Designing a minibinder against a Mycobacteriales putative restriction endonuclease domain

A tryptophan marks this site, offering both a broad ring for hydrophobic contact and a hydrogen-bond donor. The target is a putative restriction endonuclease domain-containing protein from Mycobacteriales, and the binder has 66 residues. All structures and binding outcomes here come from prediction rather than measurement.

Target sequence: MTELADLPYGLITLEQWDALEIAHARRWELSEGTLIMSPRPQLIHQEISKRLTRLLDDHLPAGMRVLPEIEVTTSSSYPPSVRDPDIVVIHDGAFERNATRVLAADVVLVVEIVSPGSRGMDHVMKLHEYAKAGIEHYWIVDADAPSDERFLAYRLDGDVYRQVSALDGNQVRLREPVDMEFTLGDLTG

Starting binder: MITVIPRDGILFLRFDSPEMELTARVLLVGKDDIDLSKLPNGETIEPETSEEFDRALDAILARARR

The tryptophan is the target's W28. The binder's third strand pairs with a neighbouring target strand through backbone hydrogen bonds to L35 and M37, while its helix lies across the target's I22, W28 and M37. A script chooses the changes, always applying them to the best binder so far, the working design.

The first step combines I5T, L22F, K31M and A62E. Binder L22 touches the target's I12, Q16 and L20, K31 sits near the like-charged target R27, and I5 and A62 make no steady contact. Against the starting design, this version is predicted to bind better, and it becomes the working design. F22 keeps the same partners, and M31 rests against the target's M37, S38 and P39. Fuller hydrophobic contact and relief of repulsion are both plausible, though neither is isolated.

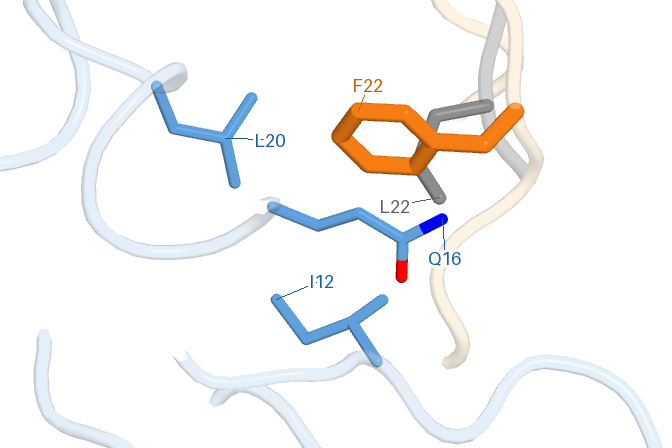
L22F beside target I12, Q16 and L20, with the old side chain gray, the new one orange and target residues blue. These views use one predicted model apiece and draw its polar contacts as dashes; the text follows the consensus of the predictions, so the two can differ.

Next come L28N and D54V. Binder L28 lies against the target's M37, and D54 hydrogen-bonds to its W28. Predicted binding moves sharply downward. N28 still meets M37, but with a polar amide, and V54 touches the target's R27 with no way to accept a hydrogen bond. Binder D58 also loses its salt bridge to target R40. Either mismatch could be responsible.

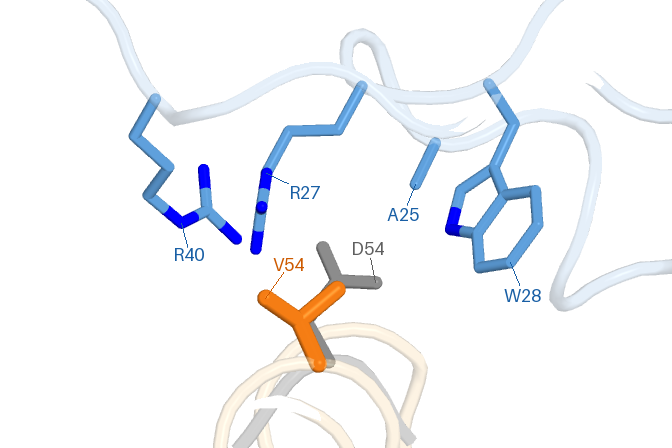
D54V with target A25, R27, W28 and R40.

P47M replaces a loop proline that only grazes the target's I22. The computed verdict is severe impairment. M47 finds no steady partner, and binder D54 loses its bond to target W28. Proline's rigidity may help position the helix that follows.

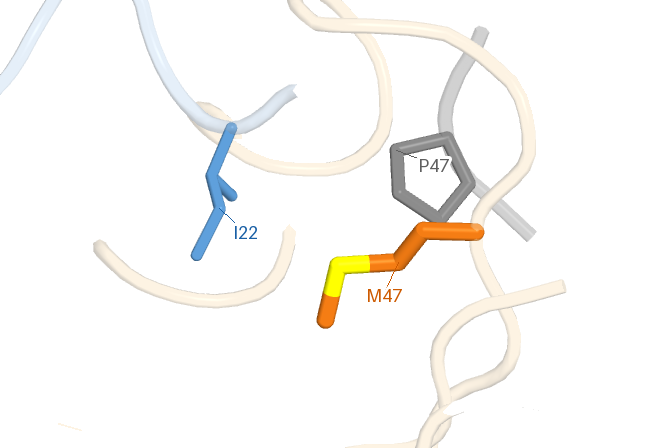
P47M near target I22.

F15L and M31Q arrive together. Binder F15 touches the target's L20, and M31 its M37, S38 and P39. Versus the working design, the pair is predicted to bind worse. L15 keeps its contact, while Q31 only brushes its partners. The looser fit may matter, but the two effects cannot be separated.

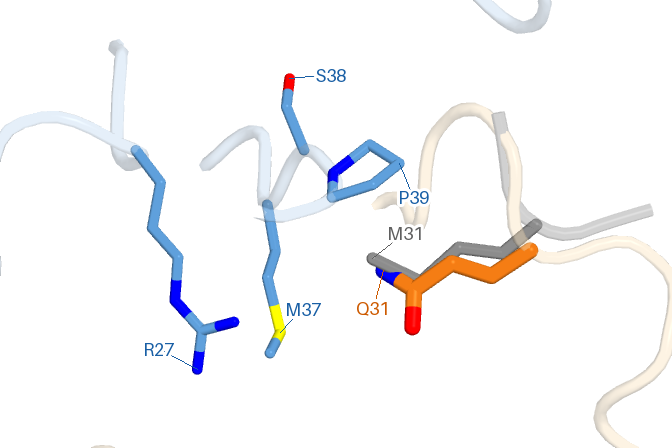
M31Q with target R27, M37, S38 and P39.

S50V and F53I alter the helix. Binder S50 hydrogen-bonds to the backbone of target I22, and F53 touches I22 and W28. Modelled binding moves neither up nor down, and the working design stays. V50 lies against the target's E21 and I22, and I53 keeps only I22. Binder D54 trades its bond to W28 for salt bridges with target R27 and R40, so gains may offset losses.

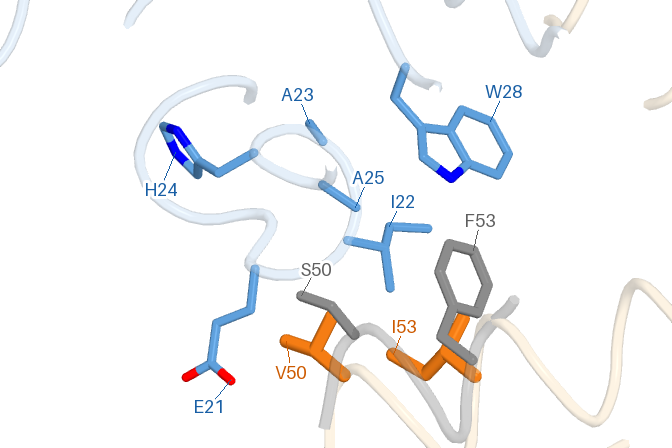
S50V and F53I with target E21, I22, A23, H24, A25 and W28.

M31I swaps the methionine lying against the target's M37, S38 and P39. The predicted verdict is essentially no change, so methionine stays. Isoleucine reaches the same residues, suggesting that either hydrophobic shape serves.

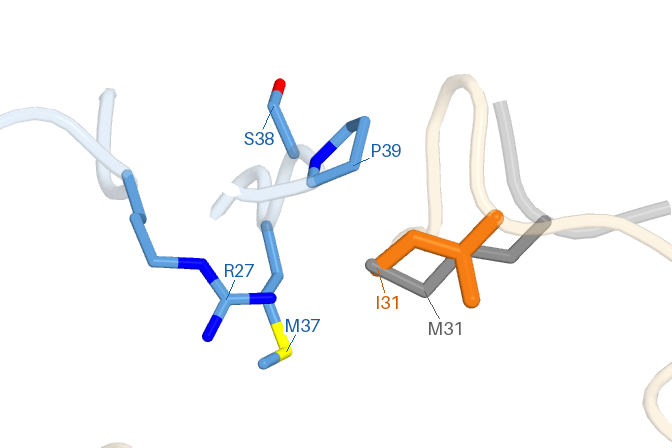
M31I with target R27, M37, S38 and P39.

The next step pairs G30L with S50K. Binder G30 skims the target's P39, P116 and G117, while S50 bonds to the backbone of its I22. This variant is expected to bind far worse than the working design. L30 meets target P39 and S118, K50 makes only glancing contact with E21, H24 and A25, and the bonds to I22 and W28 disappear. The loop may need glycine's flexibility, or lysine may be unwelcome so near the target's arginines.

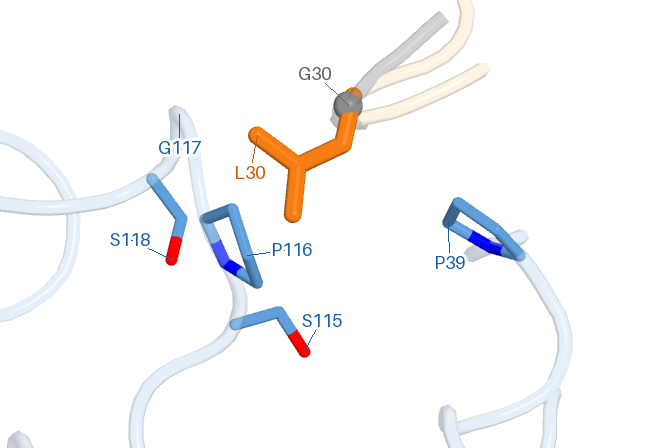
G30L with target P39, S115, P116, G117 and S118.

F15Y adds a hydroxyl to the ring touching the target's L20. Predicted binding holds about level, and the change is not kept. Y15 retains L20 and hydrogen-bonds to the backbone of target A19, but binder M20 slips off L20. A new hydrogen bond may gain little when it merely replaces one to water.

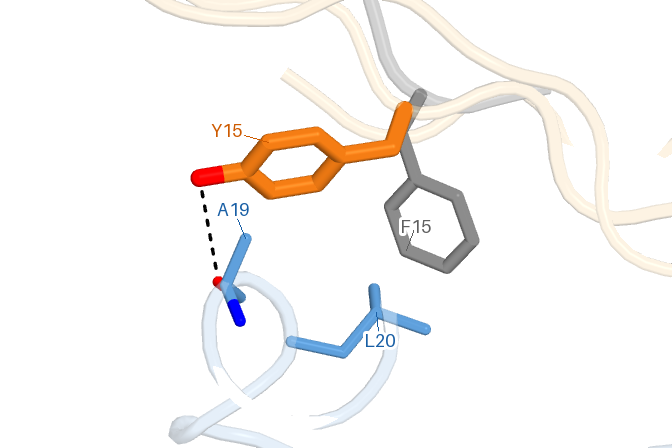
F15Y with target A19 and L20.

L61D changes a helix leucine that rests on the target's M37. The computed result is a large impairment. D61 has no steady contact, and binder D54 lets go of target W28. A carboxylate is costly to bury against methionine, which probably unsettles the helix's placement.

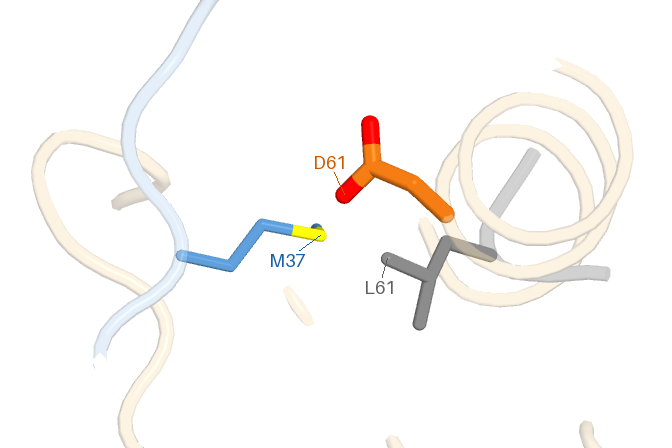
L61D beside target M37.

D58N alters the aspartate that forms salt bridges with the target's R27 and R40. Compared with the working design, it is predicted to bind worse. N58 only grazes target R26, M37 and R40, and binder D54 turns from W28 to R40. Since the shape hardly changes, the missing charge is the likely cause.

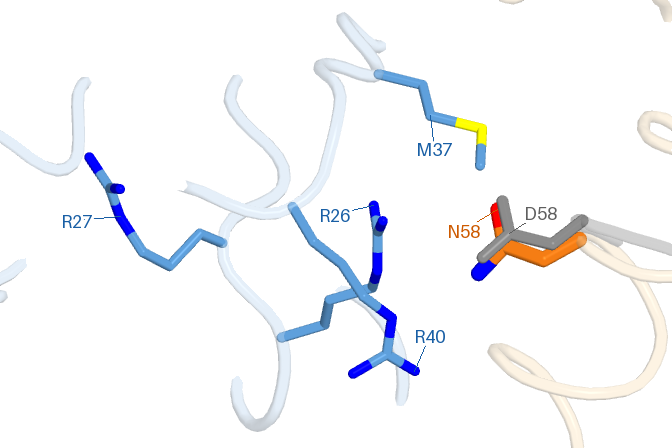
D58N with target R26, R27, M37 and R40.

L27I comes with F53L. Binder L27 touches the target's I36 and makes the backbone bonds to L35 and M37, while F53 touches I22 and W28. Modelled binding moves upward, and both changes enter the working design. I27 keeps the backbone bonds and now leans on target T34, whereas L53 has no steady contact here. Isoleucine favours strands and leucine helices, so better backbone preferences may explain what the contacts do not.

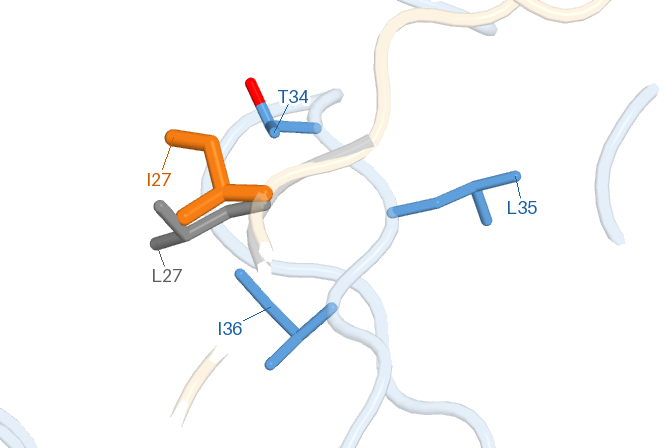
L27I with target T34, L35 and I36.

I27F and L28V then alter adjacent strand residues, which touch the target's T34 and M37 respectively. The predicted verdict is impairment. F27 keeps the backbone bonds and shifts to target I36, V28 hardly reaches M37, and binder M31 loses M37 and S38. Thinner cover over M37 is a reasonable suspect, though the new ring may contribute.

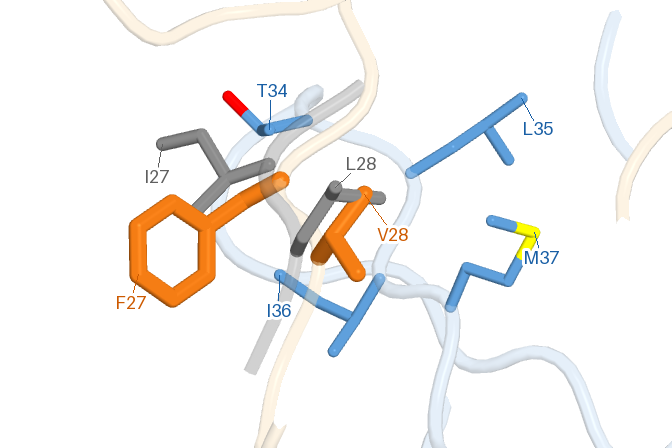
I27F and L28V with target T34, L35, I36 and M37.

F22L, A24Y, M31I and D58Y come as a group. Binder F22 touches the target's I12, Q16 and L20, A24 its L35, and M31 its M37, S38 and P39, while D58 pairs with its R40. The variant is predicted to bind far worse than the working design. No reliable placement emerges, so new contacts cannot be read. M31I was tolerated earlier, which points toward crowding by Y24, the lost charge at 58 or the smaller residue at 22.

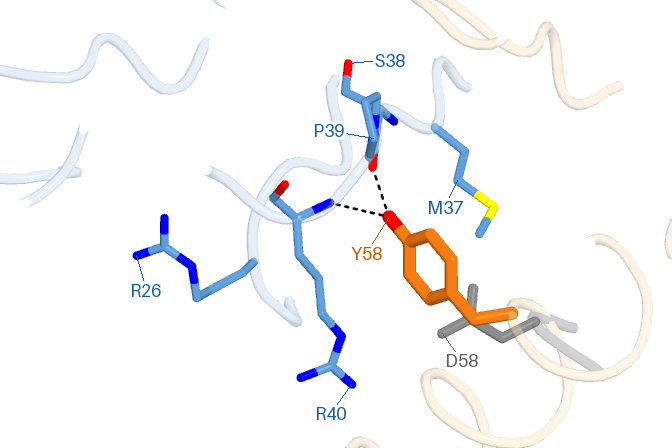
D58Y with target R26, M37, S38, P39 and R40.

M20L is combined with M31Q. Binder M20 touches the target's A19 and L20, and M31 its M37, S38 and P39. Computed binding moves in neither direction, and both methionines stay. The new leucine keeps only A19, Q31 again sits loosely, and binder L53 reaches target W28. Glutamine at 31 is therefore tolerable in this setting, which cautions against blaming it alone for the earlier drop.

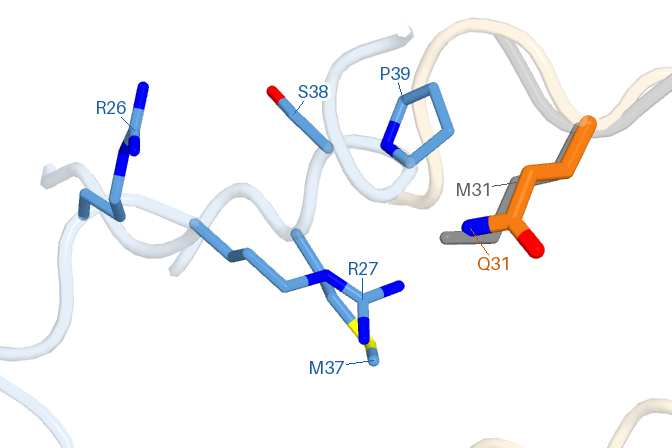
M31Q with target R26, R27, M37, S38 and P39.

A24L enlarges the alanine facing the target's L35. The prediction is severe impairment. L24 reaches target I12 and L20 as well as L35, but binder F22 loses I12 and Q16, and F15 loses L20. The leucine seems to wedge its neighbours away from the surface.

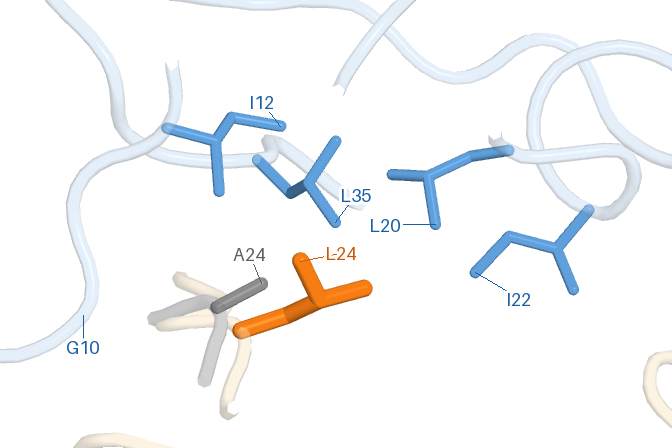
A24L with target G10, I12, L20, I22 and L35.

F15V shrinks the residue touching the target's L20. Versus the working design, it is predicted to bind better, and it is kept. V15 only brushes L20, and binder S50 gains a bond to the backbone of target E21, while other contacts to L20 and M37 lapse. This does not clearly explain the gain. Size alone is doubtful, since tyrosine was neutral and leucine part of a worse pair; valine's preference for strands may help.

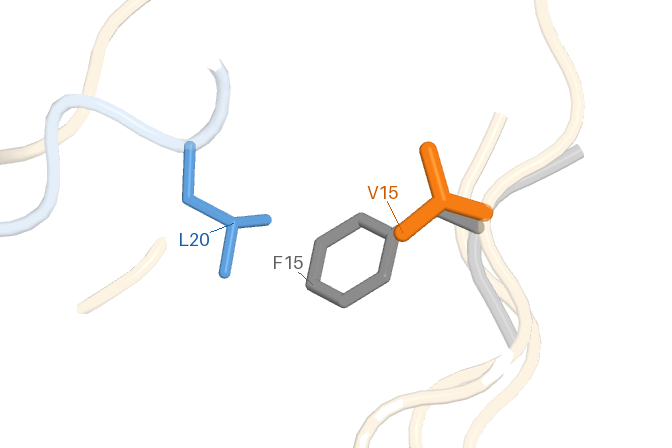
F15V beside target L20.

The best design overall carries I5T, F15V, L22F, L27I, K31M, F53L and A62E. It is predicted to bind far better than the start, with a confidently modelled interface.

Final binder: MITVTPRDGILFLRVDSPEMEFTARVILVGMDDIDLSKLPNGETIEPETSEELDRALDAILERARR

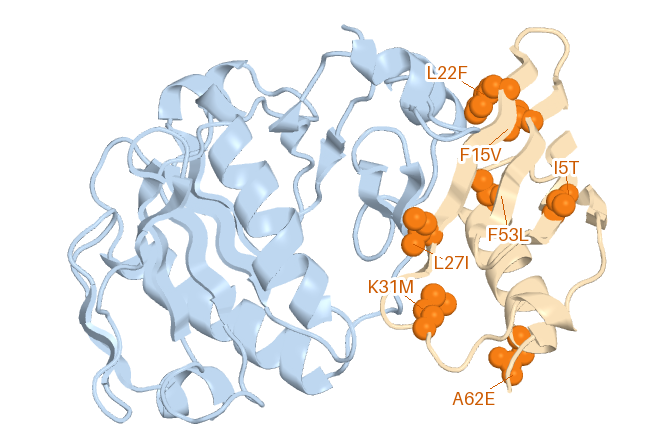
The final complex, with the target pale blue, the binder pale orange and side chains that differ from the start as orange spheres.

The predictions favour a binder built on strand pairing, with R25, I27 and V29 making backbone bonds to the target's G10, L35 and M37. Along that strand, they favour a small residue at 24 against target L35, with phenylalanine at 22 covering I12, Q16 and L20. Valine at 15 and isoleucine at 27 suit the binder's sheet, although the evidence for isoleucine, like that for F22, comes from combined changes.

Target M37 appears to want hydrophobic company from binder L28 and L61, while position 31 is more forgiving. Target R27 and R40 favour an acid at binder 58, supported by D54, which can also bond to W28. Position 53 needs no aromatic ring. The predictions argue for keeping P47 and, less certainly, G30, and for avoiding bulk at 24, charge at 61 and a neutral residue at 58.